The starting design was a nanobody against an Imm33 domain-containing immunity protein from Eubacteriales, and it sat on that target mainly through CDR1 and CDR3. All structures and outcomes here were computed rather than measured, so each verdict on binding is a prediction.

Target sequence: MNNFGFVLATKMLVDGKRKVRYMYHEETDNPQDSGWRFFCGDEDDEYVNNPDNIAIYDINTILDIDKSILPYLDSATGTAFEREDENSTFIVSPDFNPDGEEG

Starting nanobody, numbered sequentially along the chain: QVQLQESGGGLVQAGGSLRLSCAASGSIYGILLRDWDRQAPGKQRELVATILDDGKTDYADSVKGRFTISRDNAKNTVYLQMNSLKPEDTAVYYCNALQVGRYGRAKNYWGQGTQVTVSS

Folding the sequences together gives this model.
């Protein structure tokens, strides 16, 4: 295990080597889990609601795909970032609601 | 939602072996990772062993070569085989499961722990 802890990302992002368009940092009570979750933005709701489409990765796997996330990795838990496309700058996502996402 | 139950702890002499079990029940779909952690009196909880959904394992340096984590998917159970036990291995051992739900949200579930005591 690395010192950062593992991250979660969609298999679409990693297998497709697609840039990150949405990411968020959630609280965890397992020190090995960094709390970071990454999405390429092409996933629909059905895809992201299927746990089979999410996997555990080393942060360096994500950074090898998209180095633009690096400045954001110091952000506190409860923070989410989004961008319209891979050429846009990330902005803080105003819609992040971790307690309400499950319905 | 996920219930974890450890078993198999006890008293053993140094050099001996013990096998811990951690059975998962309840809403177990989406579990990506199972851990064994331990906590000795007066010390912080520390990771001992990890097994991922794809079968990859990792271990703390202090237990490499002596402990083996394994999984029986039919029983929803992970095991920790502990060989060549030392007094320093004395601790309460906890299992953990990481479950992923909607939108990549994850929860960790912990068992109540099982005591392992290694005597000289």
């Amino acid at each position: 295990m690395n010192n950062f802890g593992f991250v979660l990302a969609t298999k679409m992002l990693v297998d497709g080597k697609r840039k990150v368009r949405y990411m968020y940092h959630e609280e965890t009570d397992n020190p090995q889990d960094s709390g970071w979750r990454f999405f390429c933005g092409d996933e629909d709701d059905e895809y992201v609601n299927n746990p089979d489409n999410i996997a555990i990765y080393d942060i360096n796997t994500i950074l090898d795909i998209d180095k633009s996330i690096l400045p954001y990795l110091d952000s506190a838990t409860g923070t989410a970032f989004e961008r319209e496309d891979e050429n846009s700058t990330f902005i803080v996502s105003p819609d992040f609601n971790p307690d309400g996402e499950e319905g | 939602q996920v219930q974890l139950q450890e078993s198999g702890g006890g008293l053993v002499q140094a050099g001996g072996s013990l096998r811990l079990s951690c059975a998962a029940s309840g809403s177990i779909y989406g579990i990506l990772l199972r851990d064994w952690d331990r906590q000795a009196p007066g010390k912080q909880r520390e990771l001992v062993a990890t097994i991922l959904d794809d079968g990859k394992t990792d271990y703390a340096d202090s237990v490499k070569g002596r402990f083996t984590i394994s999984r029986d998917n039919a029983k929803n159970t992970v095991y920790l085989q502990m060989n060549s036990l030392k007094p320093e291995d004395t601790a309460v051992y906890y299992c953990n499961a990481l479950q992923v739900g909607r939108y990549g949200r994850a929860k960790n579930y912990w068992g109540q722990g099982t005591q392992v005591t290694v005597s000289s």

In CDR1, Y29 hydrogen-bonded to target N50 and D52, while L32 and L33 together covered target F6, A55 and I56. CDR3 joined that greasy patch through L98, rested V100 on target I54, and ran its backbone past target Y24, with binder R105 forming a salt bridge to target E26. Each mutant was built on the running best and compared with it.

The first swap, G101D in CDR3, was predicted to diminish binding sharply. The glycine had only grazed target V48, and the mutant gave no reliable pose, so contacts cannot explain the drop. Possibly the loop needed glycine's flexibility, or the acidic target disfavored another negative charge.

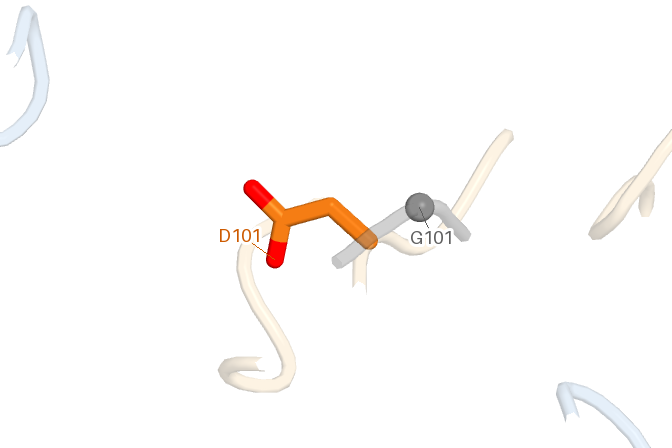
G101D, with no target residue near enough to draw; close-ups show the old side chain in gray, the new one in orange and target residues in blue. Here and below, any dashes link polar atoms that lie close in one sampled model; the text goes by what most predictions agree on, which may be fewer bonds.

G104Y, further along CDR3, ranked far lower. The tyrosine kept glycine's backbone hydrogen bond to target Y24 and added packing against target F39, V48 and I54. However, binder Y103 lost its backbone pairing with target V48, and binder R102 stopped packing against target E102. The ring probably found room at its neighbors' expense.

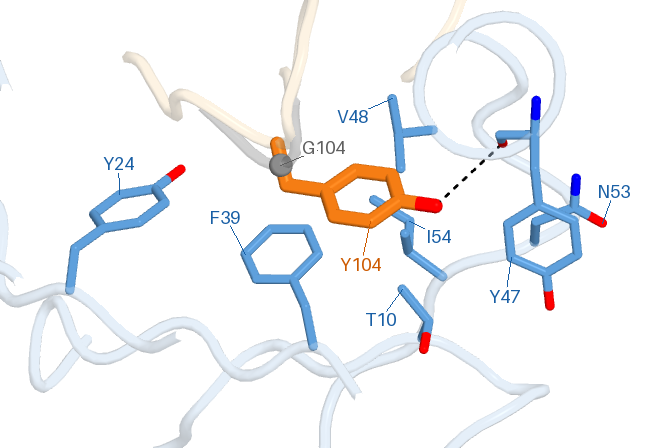
G104Y among target Y24, F39, V48 and I54.

In CDR1, L32S was expected to hurt badly. The leucine had lain against target A55 and I56, and with serine the complex could not be placed with confidence. A small polar side chain was presumably poor cover for that nonpolar stretch of strand.

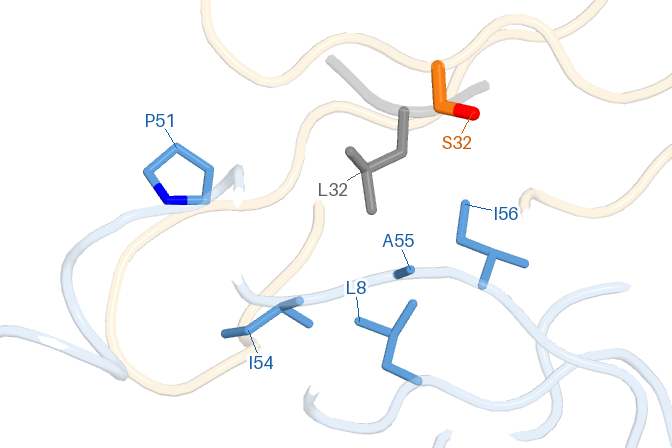
L32S beside target I54, A55 and I56.

The CDR3 mutant V100M came out far behind in the prediction. Valine had rested on target I54, but the methionine version had no dependable pose to inspect. One guess is that a compact, branched side chain supported the loop better than a long, flexible one.

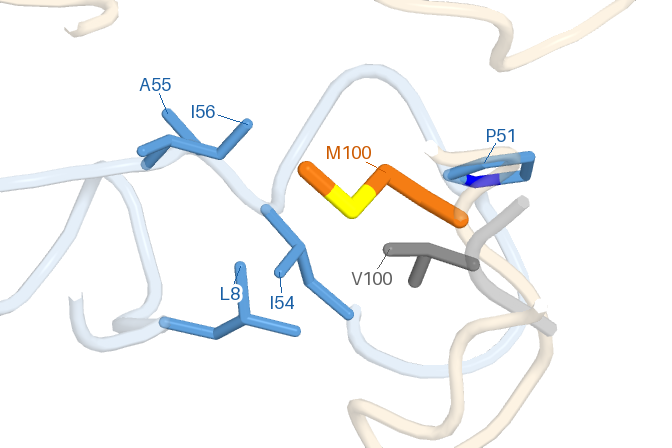
V100M near target P51, I54 and I56.

R102P and Y103M, made together in CDR3, ranked higher and became the running best. Proline kept the contact with target N49 while giving up arginine's contacts with target E102. The tyrosine had touched target V48, N49 and E101, whereas methionine settled against target Y22, F39 and V48 and preserved both backbone hydrogen bonds. The backbone of binder G104 also switched partners from target Y24 to R37. Methionine may have suited the aromatic cluster and proline may have steadied the turn, but neither swap was tested alone.

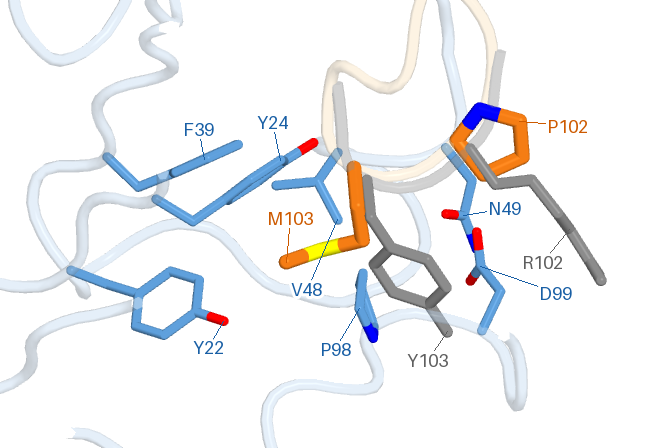
R102P and Y103M with target Y22, Y24, F39, V48 and N49.

On that background, T50V in CDR2 was predicted to diminish binding greatly. Threonine had just brushed target Q32, and valine made an equally faint contact with target M1. Elsewhere, binder Y29 lost its hydrogen bond to target D52, and binder L32 left target A55. Removing the hydroxyl may have altered how the nanobody sat, though the local contacts hardly explain so large an effect.

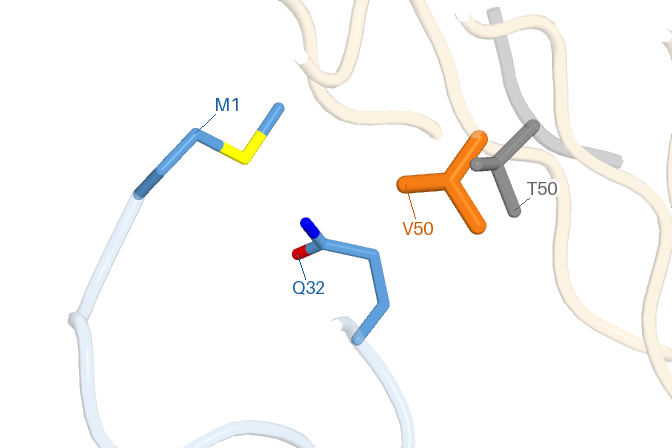
T50V with target M1 and Q32.

G104Q fell far behind the running best in the prediction. Glutamine retained the backbone bond to target R37, added hydrogen bonds to target Y24 and the V48 backbone, and touched target I54. Yet the pose shifted, taking binder Y29 off target N50 and P51 and binder L32 off target A55. As with tyrosine, a large side chain here seemed to disturb more than it contributed.

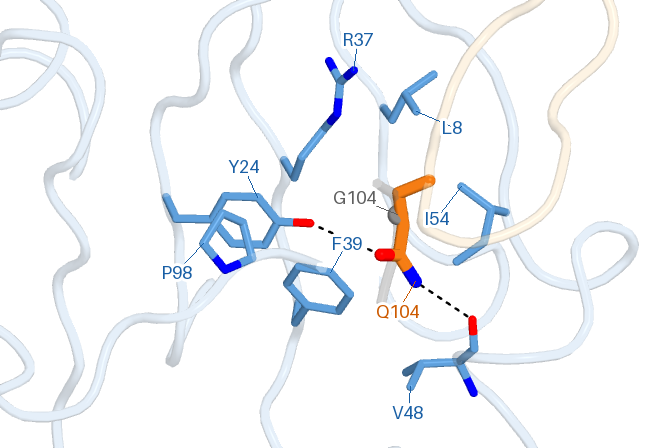
G104Q among target Y24, R37, V48 and I54.

G104A was predicted to boost binding and was carried forward. The backbone bond to target R37 remained, and the new methyl group nestled among target L8, R37, F39 and I54, although framework W110 lost contact with target N30. Taken together, the three swaps at this position suggested a small pocket that glycine left empty and that glutamine and tyrosine overfilled.

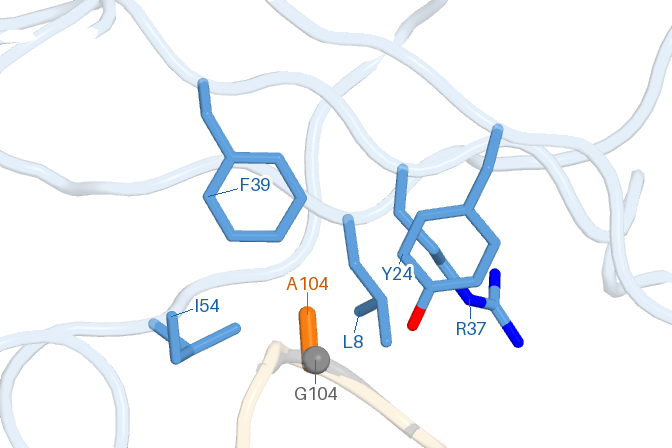
G104A among target L8, R37, F39 and I54.

Back in CDR1, L32W ranked much lower. Leucine had touched target A55 and I56, but tryptophan reached only I56. Despite some new contacts elsewhere, binder L33 came away from target F6 and I56, and binder Y29 lost its bond to target D52. Alongside the serine result, this pointed to a need for a medium-sized hydrophobic residue.

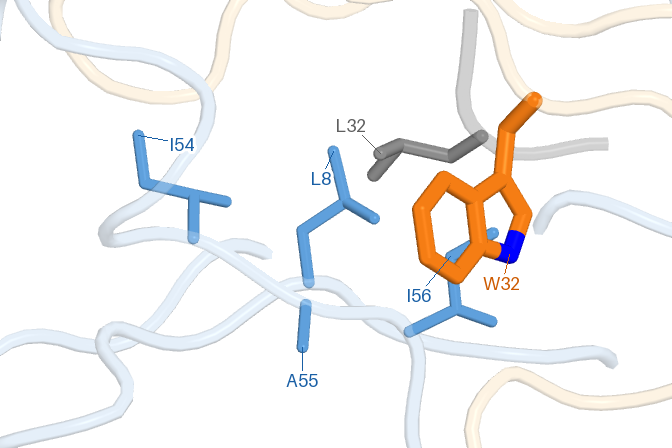
L32W beside target I54, A55 and I56.

R105H in CDR3 left the prediction essentially unchanged, so arginine stayed. Histidine kept the packing and backbone bond to target Y24, and in place of the salt bridge to target E26 it hydrogen-bonded to both residues. A polar partner for that glutamate apparently sufficed without a full positive charge.

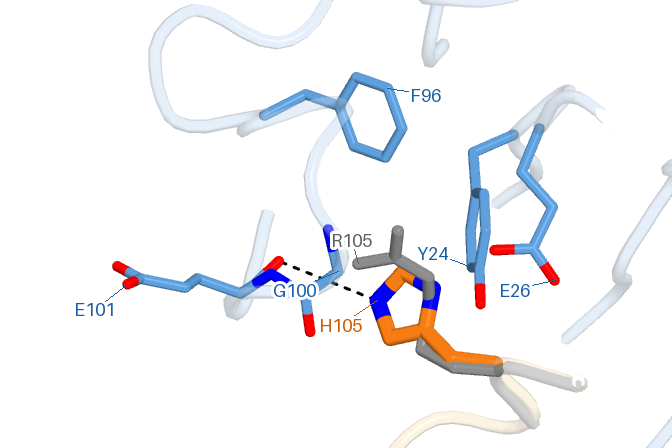
R105H with target Y24 and E26.

Pairing Y29E in CDR1 with A106Y in CDR3 was expected to hurt severely. Glutamate still touched target P51, but it lost tyrosine's hydrogen bonds to target N50 and D52 and put a negative charge beside that aspartate. At binder position 106, a backbone bond to target E26 gave way to packing against target F6, L8 and D33, plus a hydrogen bond to D33. The pose moved, and binder L32 and L33 lost hydrophobic contacts. Charge repulsion, added bulk or both could have been responsible.

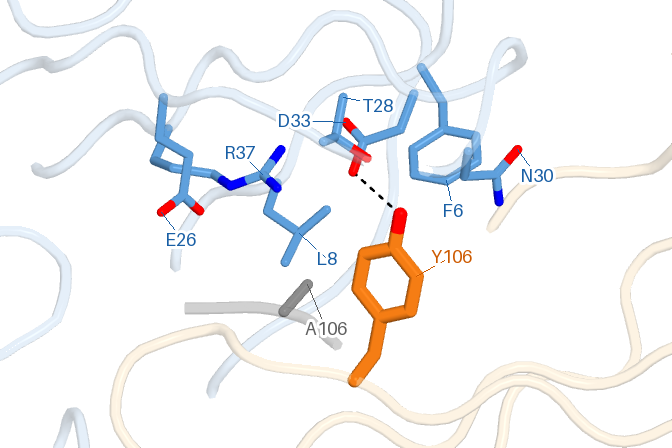
A106Y among target F6, L8, E26 and D33.

The R105I mutant came out behind in the prediction. Isoleucine held the backbone bond to target Y24 and touched target P98, but lost arginine's packing against Y24 and its salt bridge to target E26. Since histidine had engaged both Y24 and E26 and held level, those side-chain interactions probably mattered.

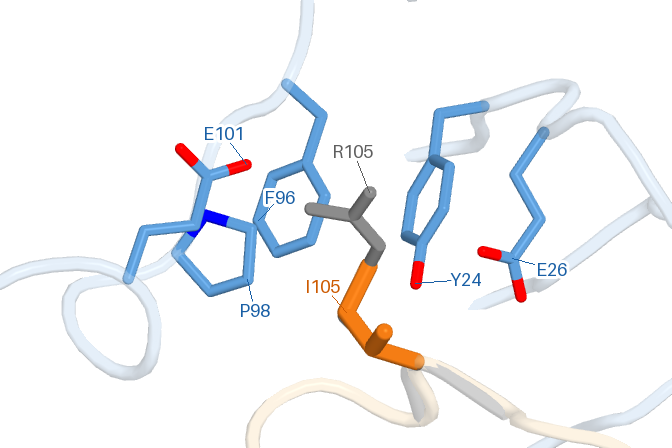
R105I with target Y24, E26 and P98.

K107R ranked about level with the running best and was not kept. Neither lysine nor arginine made a lasting contact with the target from this CDR3 position, consistent with a charge-preserving swap making little difference.

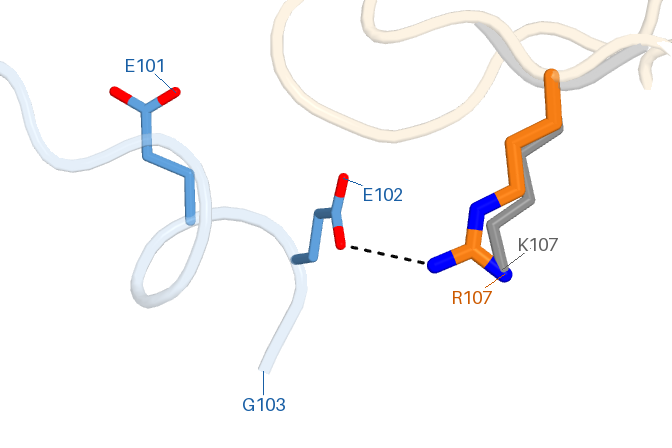
K107R near target E101, E102 and G103.

With G30M in CDR1, the design ranked far lower. Glycine had scarcely reached target P51, while methionine pressed against both P51 and D52. Next door, binder Y29 lost its hydrogen bonds to target N50 and D52, and binder V100 also left target P51. The extra packing was apparently a poor trade for those interactions.

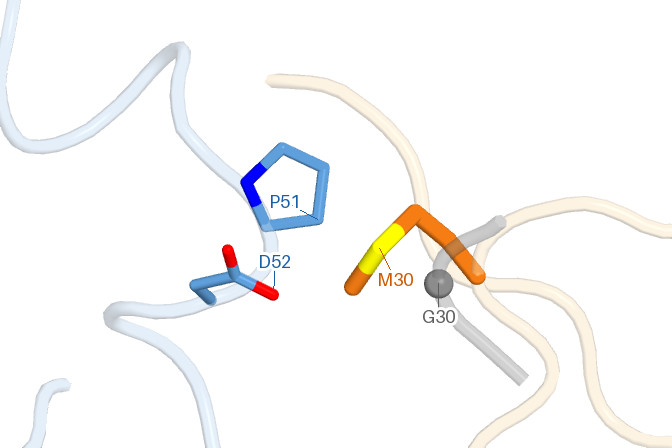
G30M beside target P51 and D52.

P102F in CDR3 was predicted to diminish binding. Phenylalanine leaned on target N49 just as proline had, gaining no new partner, while binder V100 lost touch with target P51. Proline's value may have lain in shaping the loop, though the contacts alone do not establish that.

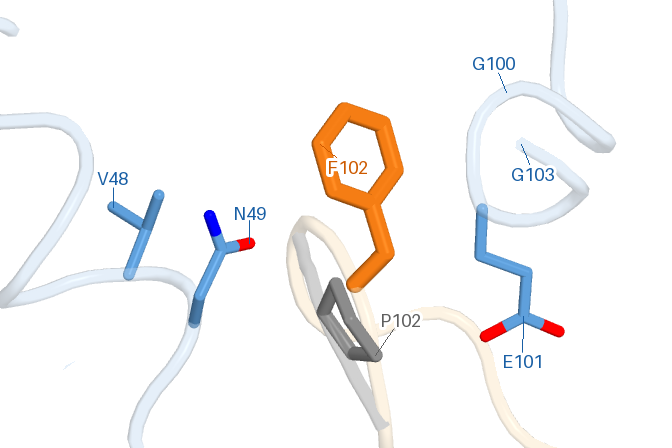
P102F near target V48 and N49.

L98M in CDR3 was expected to help, and it joined the running best. By this stage the leucine touched only target F6, whereas methionine spanned F6 and I56. Binder R105 also gained packing and a salt bridge with target E102, while binder L32 and V100 lost target A55 and P51, respectively. The longer, more flexible side chain plausibly fitted the hydrophobic patch better.

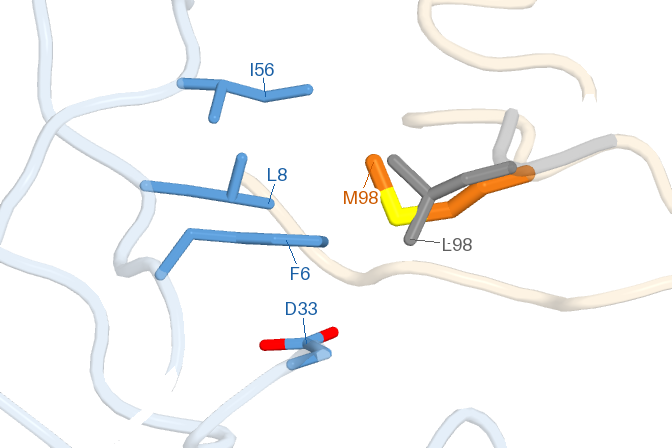
L98M with target F6, L8, D33 and I56.

That mutant was the best design overall. It carried L98M, R102P, Y103M and G104A, ranked far higher than the start, and had a confidently modelled interface.

Final sequence: QVQLQESGGGLVQAGGSLRLSCAASGSIYGILLRDWDRQAPGKQRELVATILDDGKTDYADSVKGRFTISRDNAKNTVYLQMNSLKPEDTAVYYCNAMQVGPMARAKNYWGQGTQVTVSS

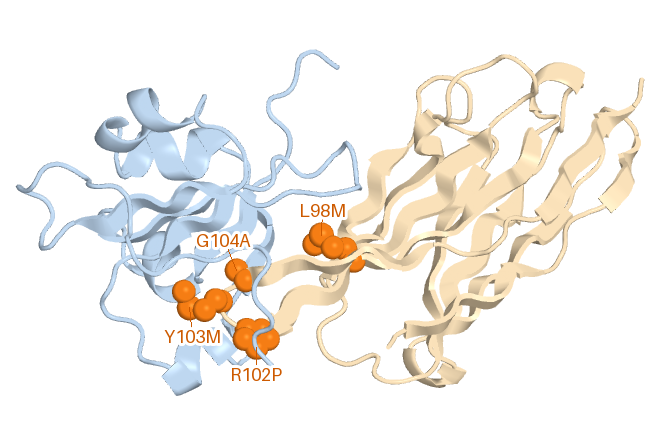
The whole final complex, with the target in pale blue, the nanobody in pale orange and the side chains that differ from the start as orange spheres.

For this target, the predictions favored closely fitted hydrophobic side chains in two areas. Binder L32, L33 and M98 covered the target's F6 and I56 patch. Around target F39, the preferred arrangement was an alanine at binder position 104 and the P102 and M103 pair, with compact V100 on target I54. Polar contacts framed this packing: binder Y29 bonded to target N50 and D52, binder D35 and N108 to target N30, and the CDR3 backbone to target Y24, E26, R37 and V48. Binder position 105 did best with a side chain able to bond to target E26, either arginine or histidine.

The predictions argued against large residues at binder position 104, a much smaller or larger residue at 32, and a purely nonpolar one at 105. They also preferred binder G30, T50, V100, G101 and P102 to the replacements tried. Above all, they disfavored added bulk that won local contacts while costing the nanobody its Y29 hydrogen bonds or its CDR3 backbone pairing.